Nanobody mutants against a Rhodobacterales DUF3489 protein

The target was a DUF3489 domain-containing protein from Rhodobacterales, and the sequence used may represent a single domain of it. Its binding site was a mostly helical surface, where small and hydrophobic residues lay among positively charged side chains.

Target sequence: MSKRKQTKIDKVQHLLRRPSGASLEALCKATGWQPHSVRAALSGLRKKGVTIERRTSDKPNGPSTYHLAAGTGEAS

Starting nanobody (VHH) sequence: QVKLQESGGGLVQPGESLTLSCAVSVRISSLAAIGWYRQAPGKQREMVASIFADGYIEYLDSVKGRFTVSRDNTKNTVKLQMNSLKPEDTAIYYCNAILLSDYNLYFYWGQGTQVTVSS

Co-folded model of the target and the binder:
């Protein structure tokens, strides 16, 4: 019985589900992708209908984090 | 299968301009990203300019202010306007497309077009 392999896109979505989300740097480290490839992945997921929120840091010059939108209880 | 064909390369003097063009075999709006990479002899291929599906554009720092990438979705082309060219810009320039499909990224490349800036 074969096991379906986790893709790098699966890793991205997994990180984005965390309450803390993920910065661009964290996504690069987790996937081994360069920043432009991570940006392409996020853009592609949005185009396929995945709702990804970008949240700005509370700190000046802090990195933004990306999050999957909350489920039914927090929608809208 | 995404097919990409570059044109517009050539030999120029420092300070001159060139416009590269890339014909794309699929609707550009269906891609996660479309853009340009370059590779100089003995160096790794590097991203020069990319347009992402959400409209964000990224440039290599050393070309910011000199290069402009644009797309024409009607003609299915992407262009790179290269101004104020320097010998350091000498490289093979490749058109690149990134497709998100089946939970994976797929990368497609053209054959490349040579840009040579005389020293």
């Amino acid at each position: 019985m074969s096991k379906r392999k986790q893709t790098k896109i699966d890793k991205v979505q997994h990180l984005l589900r965390r309450p803390s989300g993920a910065s661009l740097e964290a996504l690069c480290k987790a996937t081994g992708w360069q920043p432009h490839s991570v940006r392409a992945a996020l853009s592609g997921l949005r185009k396929k209908g995945v709702t990804i929120e970008r949240r700005t840091s509370d700190k000046p010059n802090g990195p933004s984090t990306y999050h999957l939108a909350a489920g039914t209880g927090e929608a809208s | 299968q995404v097919k990409l064909q570059e044109s517009g390369g050539g030999l120029v003097q420092p300070g001159e301009s060139l416009t590269l063009s890339c014909a794309v075999s699929v609707r550009i709006s269906s891609l996660a990203a479309i853009g340009w990479y370059r590779q100089a002899p003995g160096k790794q291929r590097e991203m020069v300019a990319s347009i992402f599906a959400d409209g964000y554009i990224e440039y290599l720092d050393s070309v910011k202010g000199r290069f402009t990438v644009s797309r024409d979705n009607t003609k299915n082309t992407v262009k790179l306007q290269m101004n104020s060219l320097k010998p350091e810009d000498t490289a093979i320039y490749y058109c690149n497309a990134i497709l998100l499909s089946d939970y994976n990224l797929y990368f497609y490349w053209g054959q490349g077009t040579q840009v040579t800036v005389s020293s």

All structures and binding outcomes here were computed, and none was measured in an experiment. Residues are numbered sequentially along each chain, without an antibody numbering scheme.

In the starting model, the binder's CDR3 placed I98, L100, Y103 and L105 against a target surface that included I9, W33, A40, A41 and L45. CDR2 lay along the target from H36 to K47, CDR1 reached target A40 and K47, and binder framework residues Y37 and M47 met target H36. Each mutant was made from the best design so far and compared with it.

1. L105->F, in CDR3, was a predicted loss for binding. The leucine had nestled among target I9, W33, S37 and A41, whereas the phenylalanine mutant could not be placed reliably on the target. Both side chains are hydrophobic, so the likely difficulty was fitting a broad, rigid ring into a space that suited leucine. L105 was kept.

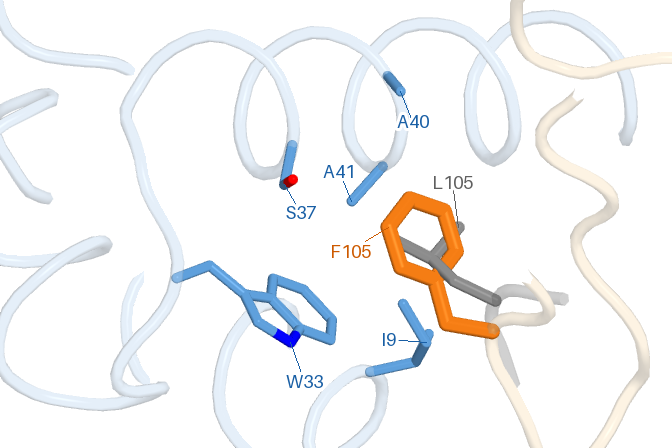
Binder mutation L105->F, with the old side chain in gray, the new one in orange, and target I9, W33, S37, A40 and A41 in blue. Throughout, dashed lines are the polar contacts of just the one model drawn; the discussion ignores those that don't recur across predictions.

2. Predicted binding after L100->D, also in CDR3, was weaker. The leucine had rested against target I9, G44, L45 and K48, with a backbone hydrogen bond to K48. Aspartate left the binding mode uncertain. Although an acid can pair with lysine, putting a charge on this largely nonpolar patch probably cost more than such a pairing could return. L100 stayed.

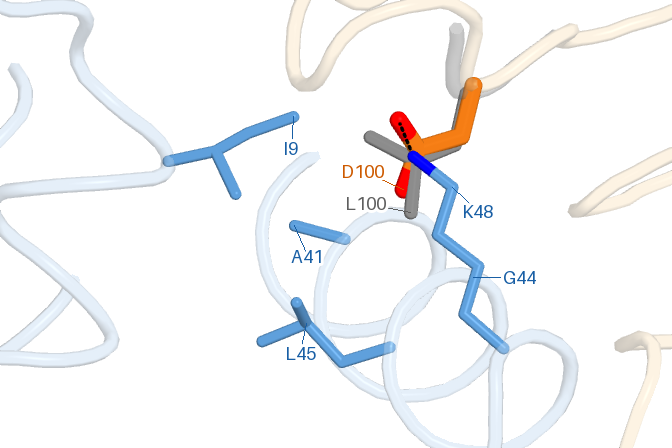
Binder mutation L100->D beside target I9, A41, G44, L45 and K48.

3. In silico, F52->L in CDR2 was expected to raise affinity greatly. Phenylalanine had contacted target H36, R39 and A40, while leucine lay against R39, A40 and S43. Binder S50 and E58 gained hydrogen bonds to target H36, and E58 settled against target R39. In exchange, binder Y37 lost its hold on H36, and binder D54 lost its salt bridge to target R46. The smaller side chain may have let CDR2 seat itself better on the helix. This mutant became the best design so far.

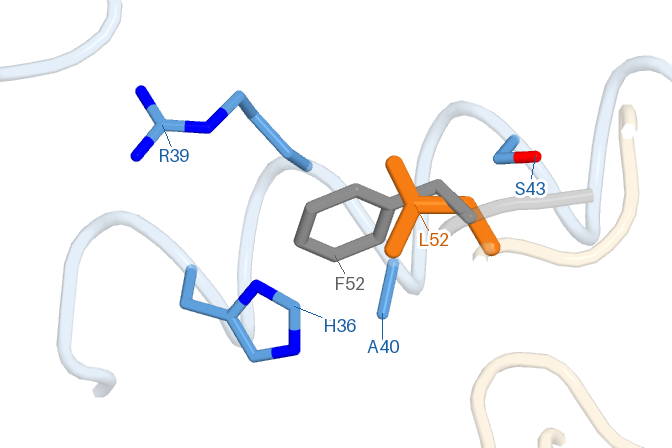
Binder mutation F52->L with target H36, R39, A40 and S43.

4. Applied to this binder, F107->Y in CDR3 was predicted to be neutral for binding. Phenylalanine had leaned on target S37, and tyrosine formed a hydrogen bond to it instead. Elsewhere, binder E58 lost its close packing with target R39, and binder Y103 lost its backbone hydrogen bond to target T7. The gain and the losses may have cancelled out, and F107 was retained.

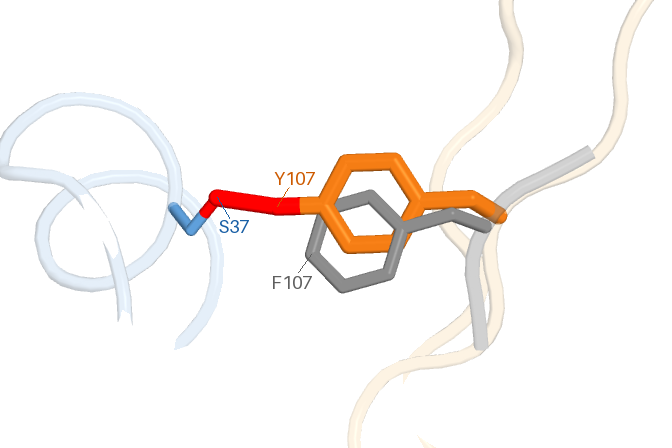
Binder mutation F107->Y next to target S37.

5. The A53->N mutant, altered in CDR2, sharply reduced predicted binding relative to the best design so far. Alanine had fitted against target S43 and K47 while its backbone hydrogen-bonded to S43. No dependable complex emerged with asparagine. Its larger, polar amide may have been hard to accommodate so close to the helix without suitable hydrogen-bond partners. The mutation was dropped.

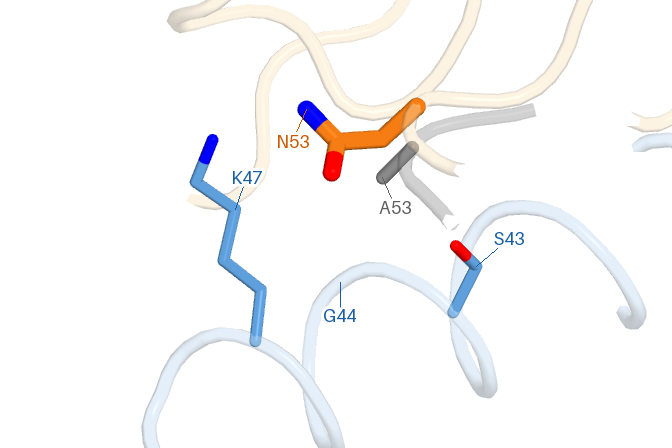
Binder mutation A53->N near target S43, G44 and K47.

6. The computed verdict on L105->V in CDR3 was probably a large loss in affinity. In the best design so far, this leucine touched target W33, S37 and A41, but the valine mutant had no well-defined position on the target. Valine may have been too short to reach those residues. Taken with the phenylalanine result, this suggested a need for leucine's length and shape, and L105 stayed.

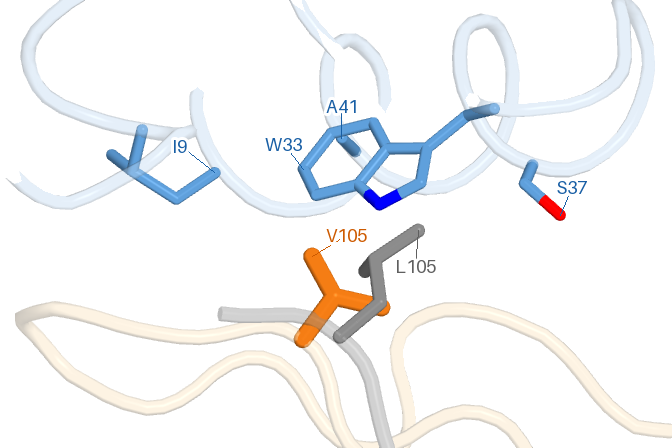
Binder mutation L105->V among target I9, W33, S37 and A41.

7. S29->Q in CDR1 and D54->N in CDR2 were together a predicted loss for binding. Binder position 29 kept its backbone hydrogen bond to target K47. Position 54 kept its backbone hydrogen bond to target S43 but lost the one made by the aspartate side chain. That missing bond was a plausible cause, although the effects of the two mutations could not be separated. Neither was carried forward.

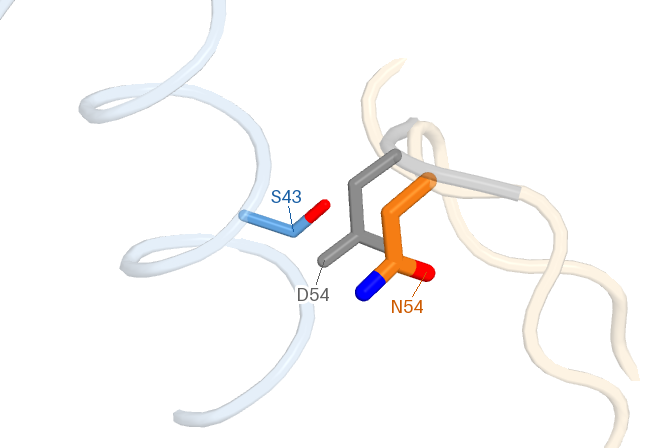
Binder mutation D54->N beside target S43.

8. Modelled binding after S29->M in CDR1 was much weaker. Serine's backbone had hydrogen-bonded to target K47, while methionine made no persistent contact. Binder A33 replaced A32 against target A40, and target K48 lost both its hydrogen bond to the backbone of binder L100 and its salt bridge to binder D102. The spread of these changes suggested that methionine shifted CDR1 and disturbed CDR3 as well. S29 was kept.

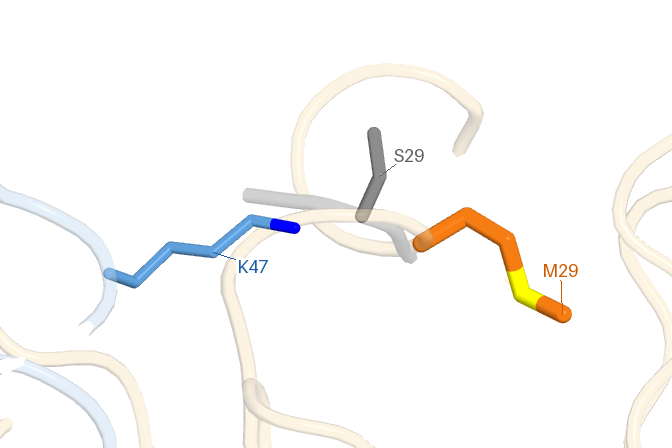
Binder mutation S29->M with target K47.

9. In silico, D102->Y in CDR3 was expected to lower affinity. Aspartate had formed a salt bridge with target K48, whereas tyrosine only grazed target I9. The backbone hydrogen bond from binder L100 to K48 also disappeared. The charge pair probably helped hold the lysine against the loop, and the aromatic ring offered little in its place. D102 remained.

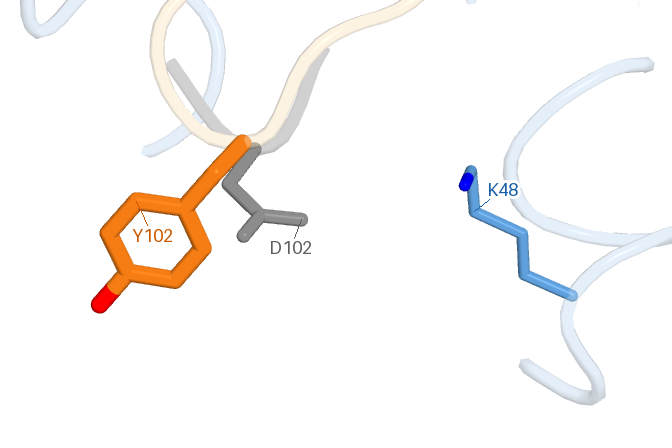
Binder mutation D102->Y and target K48.

10. Applied to this binder, S50->D in CDR2 was predicted to be highly detrimental to binding. The serine had hydrogen-bonded to target H36, and with aspartate the binder found no convincing orientation. A larger, charged group may have crowded the histidine or repelled binder E58, which also bonded to it. The mutation was discarded.

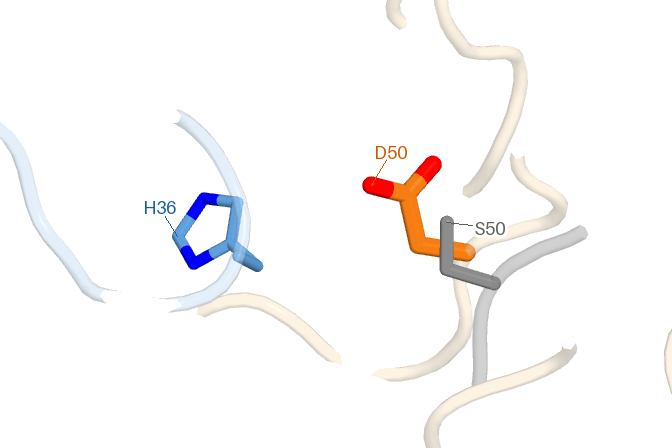
Binder mutation S50->D next to target H36.

11. The CDR3 double mutant I98->L and L100->Y greatly reduced predicted binding relative to the best design so far. Binder I98 had covered target A40, and L100 had filled the patch formed by target I9, G44, L45 and K48. The mutant's placement was too uncertain to define new contacts. Altered branching at 98, extra bulk at 100, or both could have spoiled the fit. Neither mutation was kept.

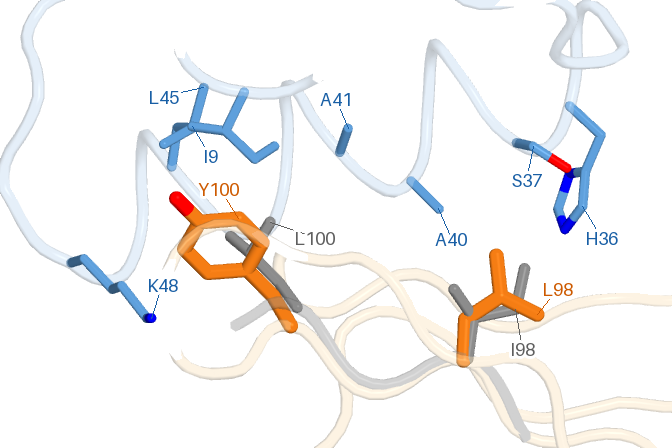
Binder mutations I98->L and L100->Y, overlaid on the earlier design's pose, with target I9, H36, S37, A40, A41, L45 and K48.

12. The computed verdict on I98->V in CDR3 was probably a large drop in affinity. Isoleucine had sat against target A40, and shortening it by a methylene group left no reliable bound arrangement. Because alanine projects so little from a helix, the binder may have needed isoleucine's full reach to meet it. I98 stayed.

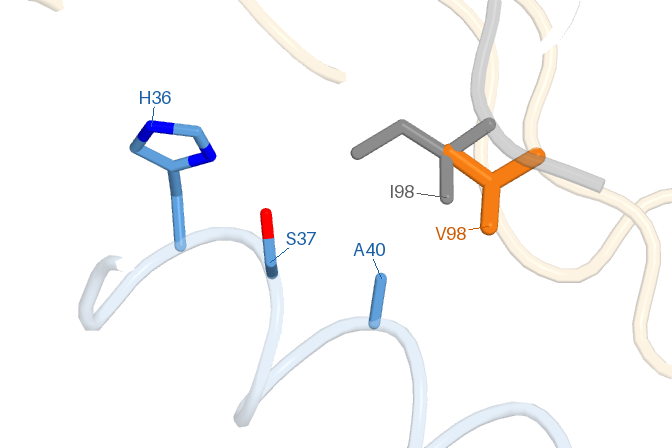
Binder mutation I98->V near target H36, S37 and A40.

13. N104->D, in CDR3, was a predicted gain for binding. Both asparagine and aspartate lay against target K8, so the contacts alone did not explain the improvement. Adding a negative charge beside a lysine, with almost no change in shape, may have improved electrostatic attraction, although no new salt bridge appeared. The mutant, carrying L52 and D104, became the best design so far.

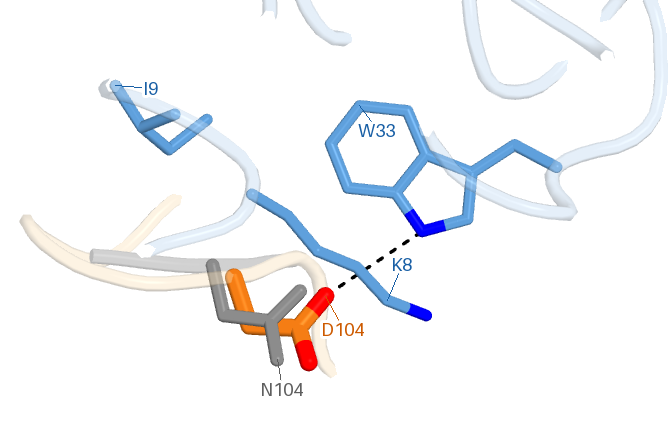
Binder mutation N104->D with target K8, I9 and W33.

14. Predicted binding after L52->Q in CDR2 was far weaker. Leucine had fitted against target R39, A40 and S43, while the glutamine mutant did not settle into a clear binding mode. Glutamine is roughly similar in size but polar, and it was probably a poor match for the alanine methyl group and the aliphatic stem of the arginine. L52 was retained.

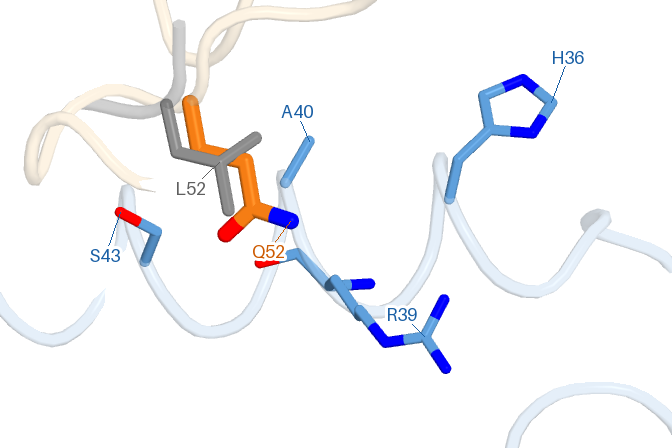
Binder mutation L52->Q beside target H36, R39, A40 and S43.

15. In silico, A33->L in CDR1 with D104->N in CDR3 was expected to lower affinity severely. Binder A33 had only brushed target H36 and A40, and D104 had lain against target K8. The double mutant could not be positioned with any certainty. Restoring asparagine presumably gave back the earlier gain, but designs with N104 had formed well-defined complexes, so crowding by L33 was the likelier source of the disruption. Both mutations were dropped.

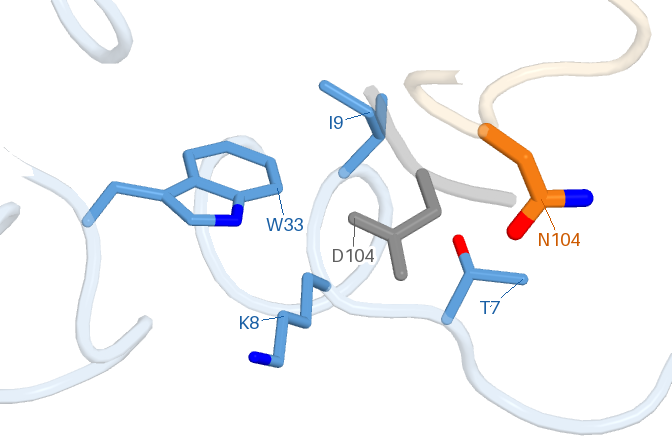
Binder mutation D104->N with target T7, K8, I9 and W33.

16. Applied together, S50->G and A53->V in CDR2 were predicted to be beneficial for binding. Glycine gave up serine's hydrogen bond to target H36 and scarcely reached that residue. Valine stayed against target S43 and K47 but lacked alanine's backbone hydrogen bond to S43. A main-chain hydrogen bond between binder Y103 and target K8 was also lost. These losses did not explain the gain. Valine may have filled its space better, or glycine may have made room, but neither was tested alone. Both entered the best design so far.

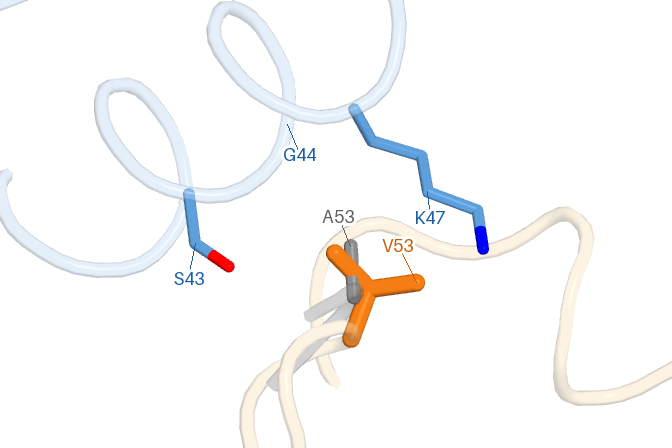
Binder mutation A53->V near target S43, G44 and K47.

17. The V53->F mutant, altered in CDR2, strongly reduced predicted binding relative to the best design so far. Phenylalanine still touched target K47 and regained the backbone hydrogen bond to target S43, but lost valine's packing against that serine. Binder D54 lost its backbone and side-chain hydrogen bonds to S43, and binder Y103 lost its main-chain bond to target I9. The bulky ring probably displaced its neighbours. V53 was kept.

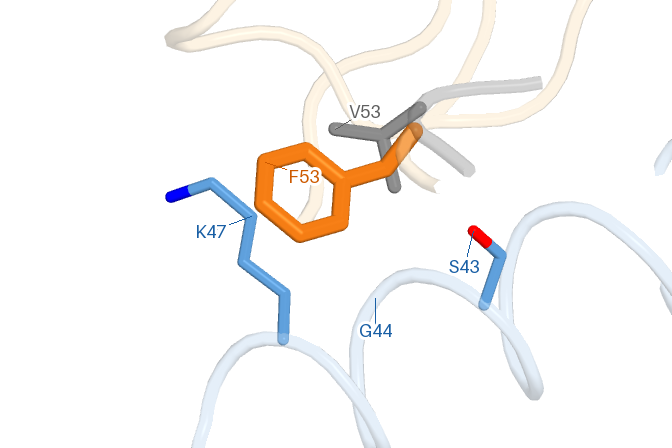
Binder mutation V53->F beside target S43, G44 and K47.

The best design overall was mutant 16, which carried S50->G, F52->L, A53->V and N104->D. It was predicted to bind far better than the starting nanobody, and its interface was modelled with confidence.

Final sequence: QVKLQESGGGLVQPGESLTLSCAVSVRISSLAAIGWYRQAPGKQREMVAGILVDGYIEYLDSVKGRFTVSRDNTKNTVKLQMNSLKPEDTAIYYCNAILLSDYDLYFYWGQGTQVTVSS

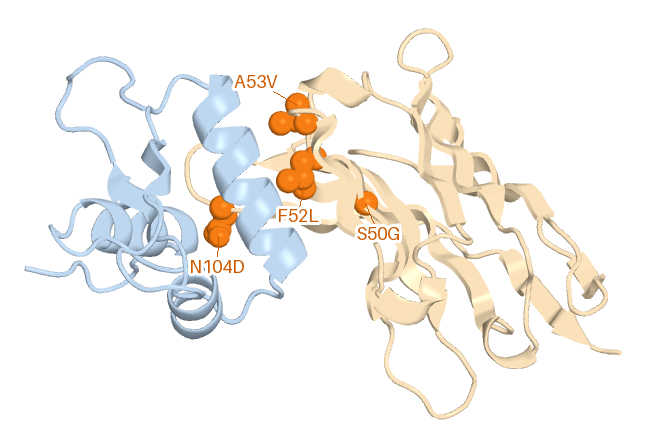
The whole final complex, with the target in pale blue, the binder in pale orange, and the side chains that differ from the start as orange spheres.

Against this target, the predictions favored closely fitted aliphatic side chains at the centre of the interface. In CDR2, binder L52 met target R39, A40 and S43, and binder V53 met target S43 and K47. In CDR3, I98 covered target A40, L100 lay on target I9, G44, L45 and K48, and L105 sat against target W33, S37 and A41. Small residues suited binder positions 50 and 53, with glycine and valine the best pair tried.

Around that centre, the predictions favored acidic residues facing the target's basic and polar groups. Binder E58 paired with target R39 and H36, D102 with target K48, and D54 with target S43, while D104 lay beside target K8. Backbone hydrogen bonds from binder L100 to target K48, and from binder Y103 to target T7 and I9, further anchored CDR3.

The predictions argued against aromatic rings at binder positions 52, 53, 102 and 105, and against shortening I98 or L105 to valine. They also disfavored aspartate at 50 or 100, an amide at 52 or 53, methionine at 29 and probably extra bulk at 33. Negative charge was favored where it could meet a lysine or arginine without displacing the hydrophobic packing.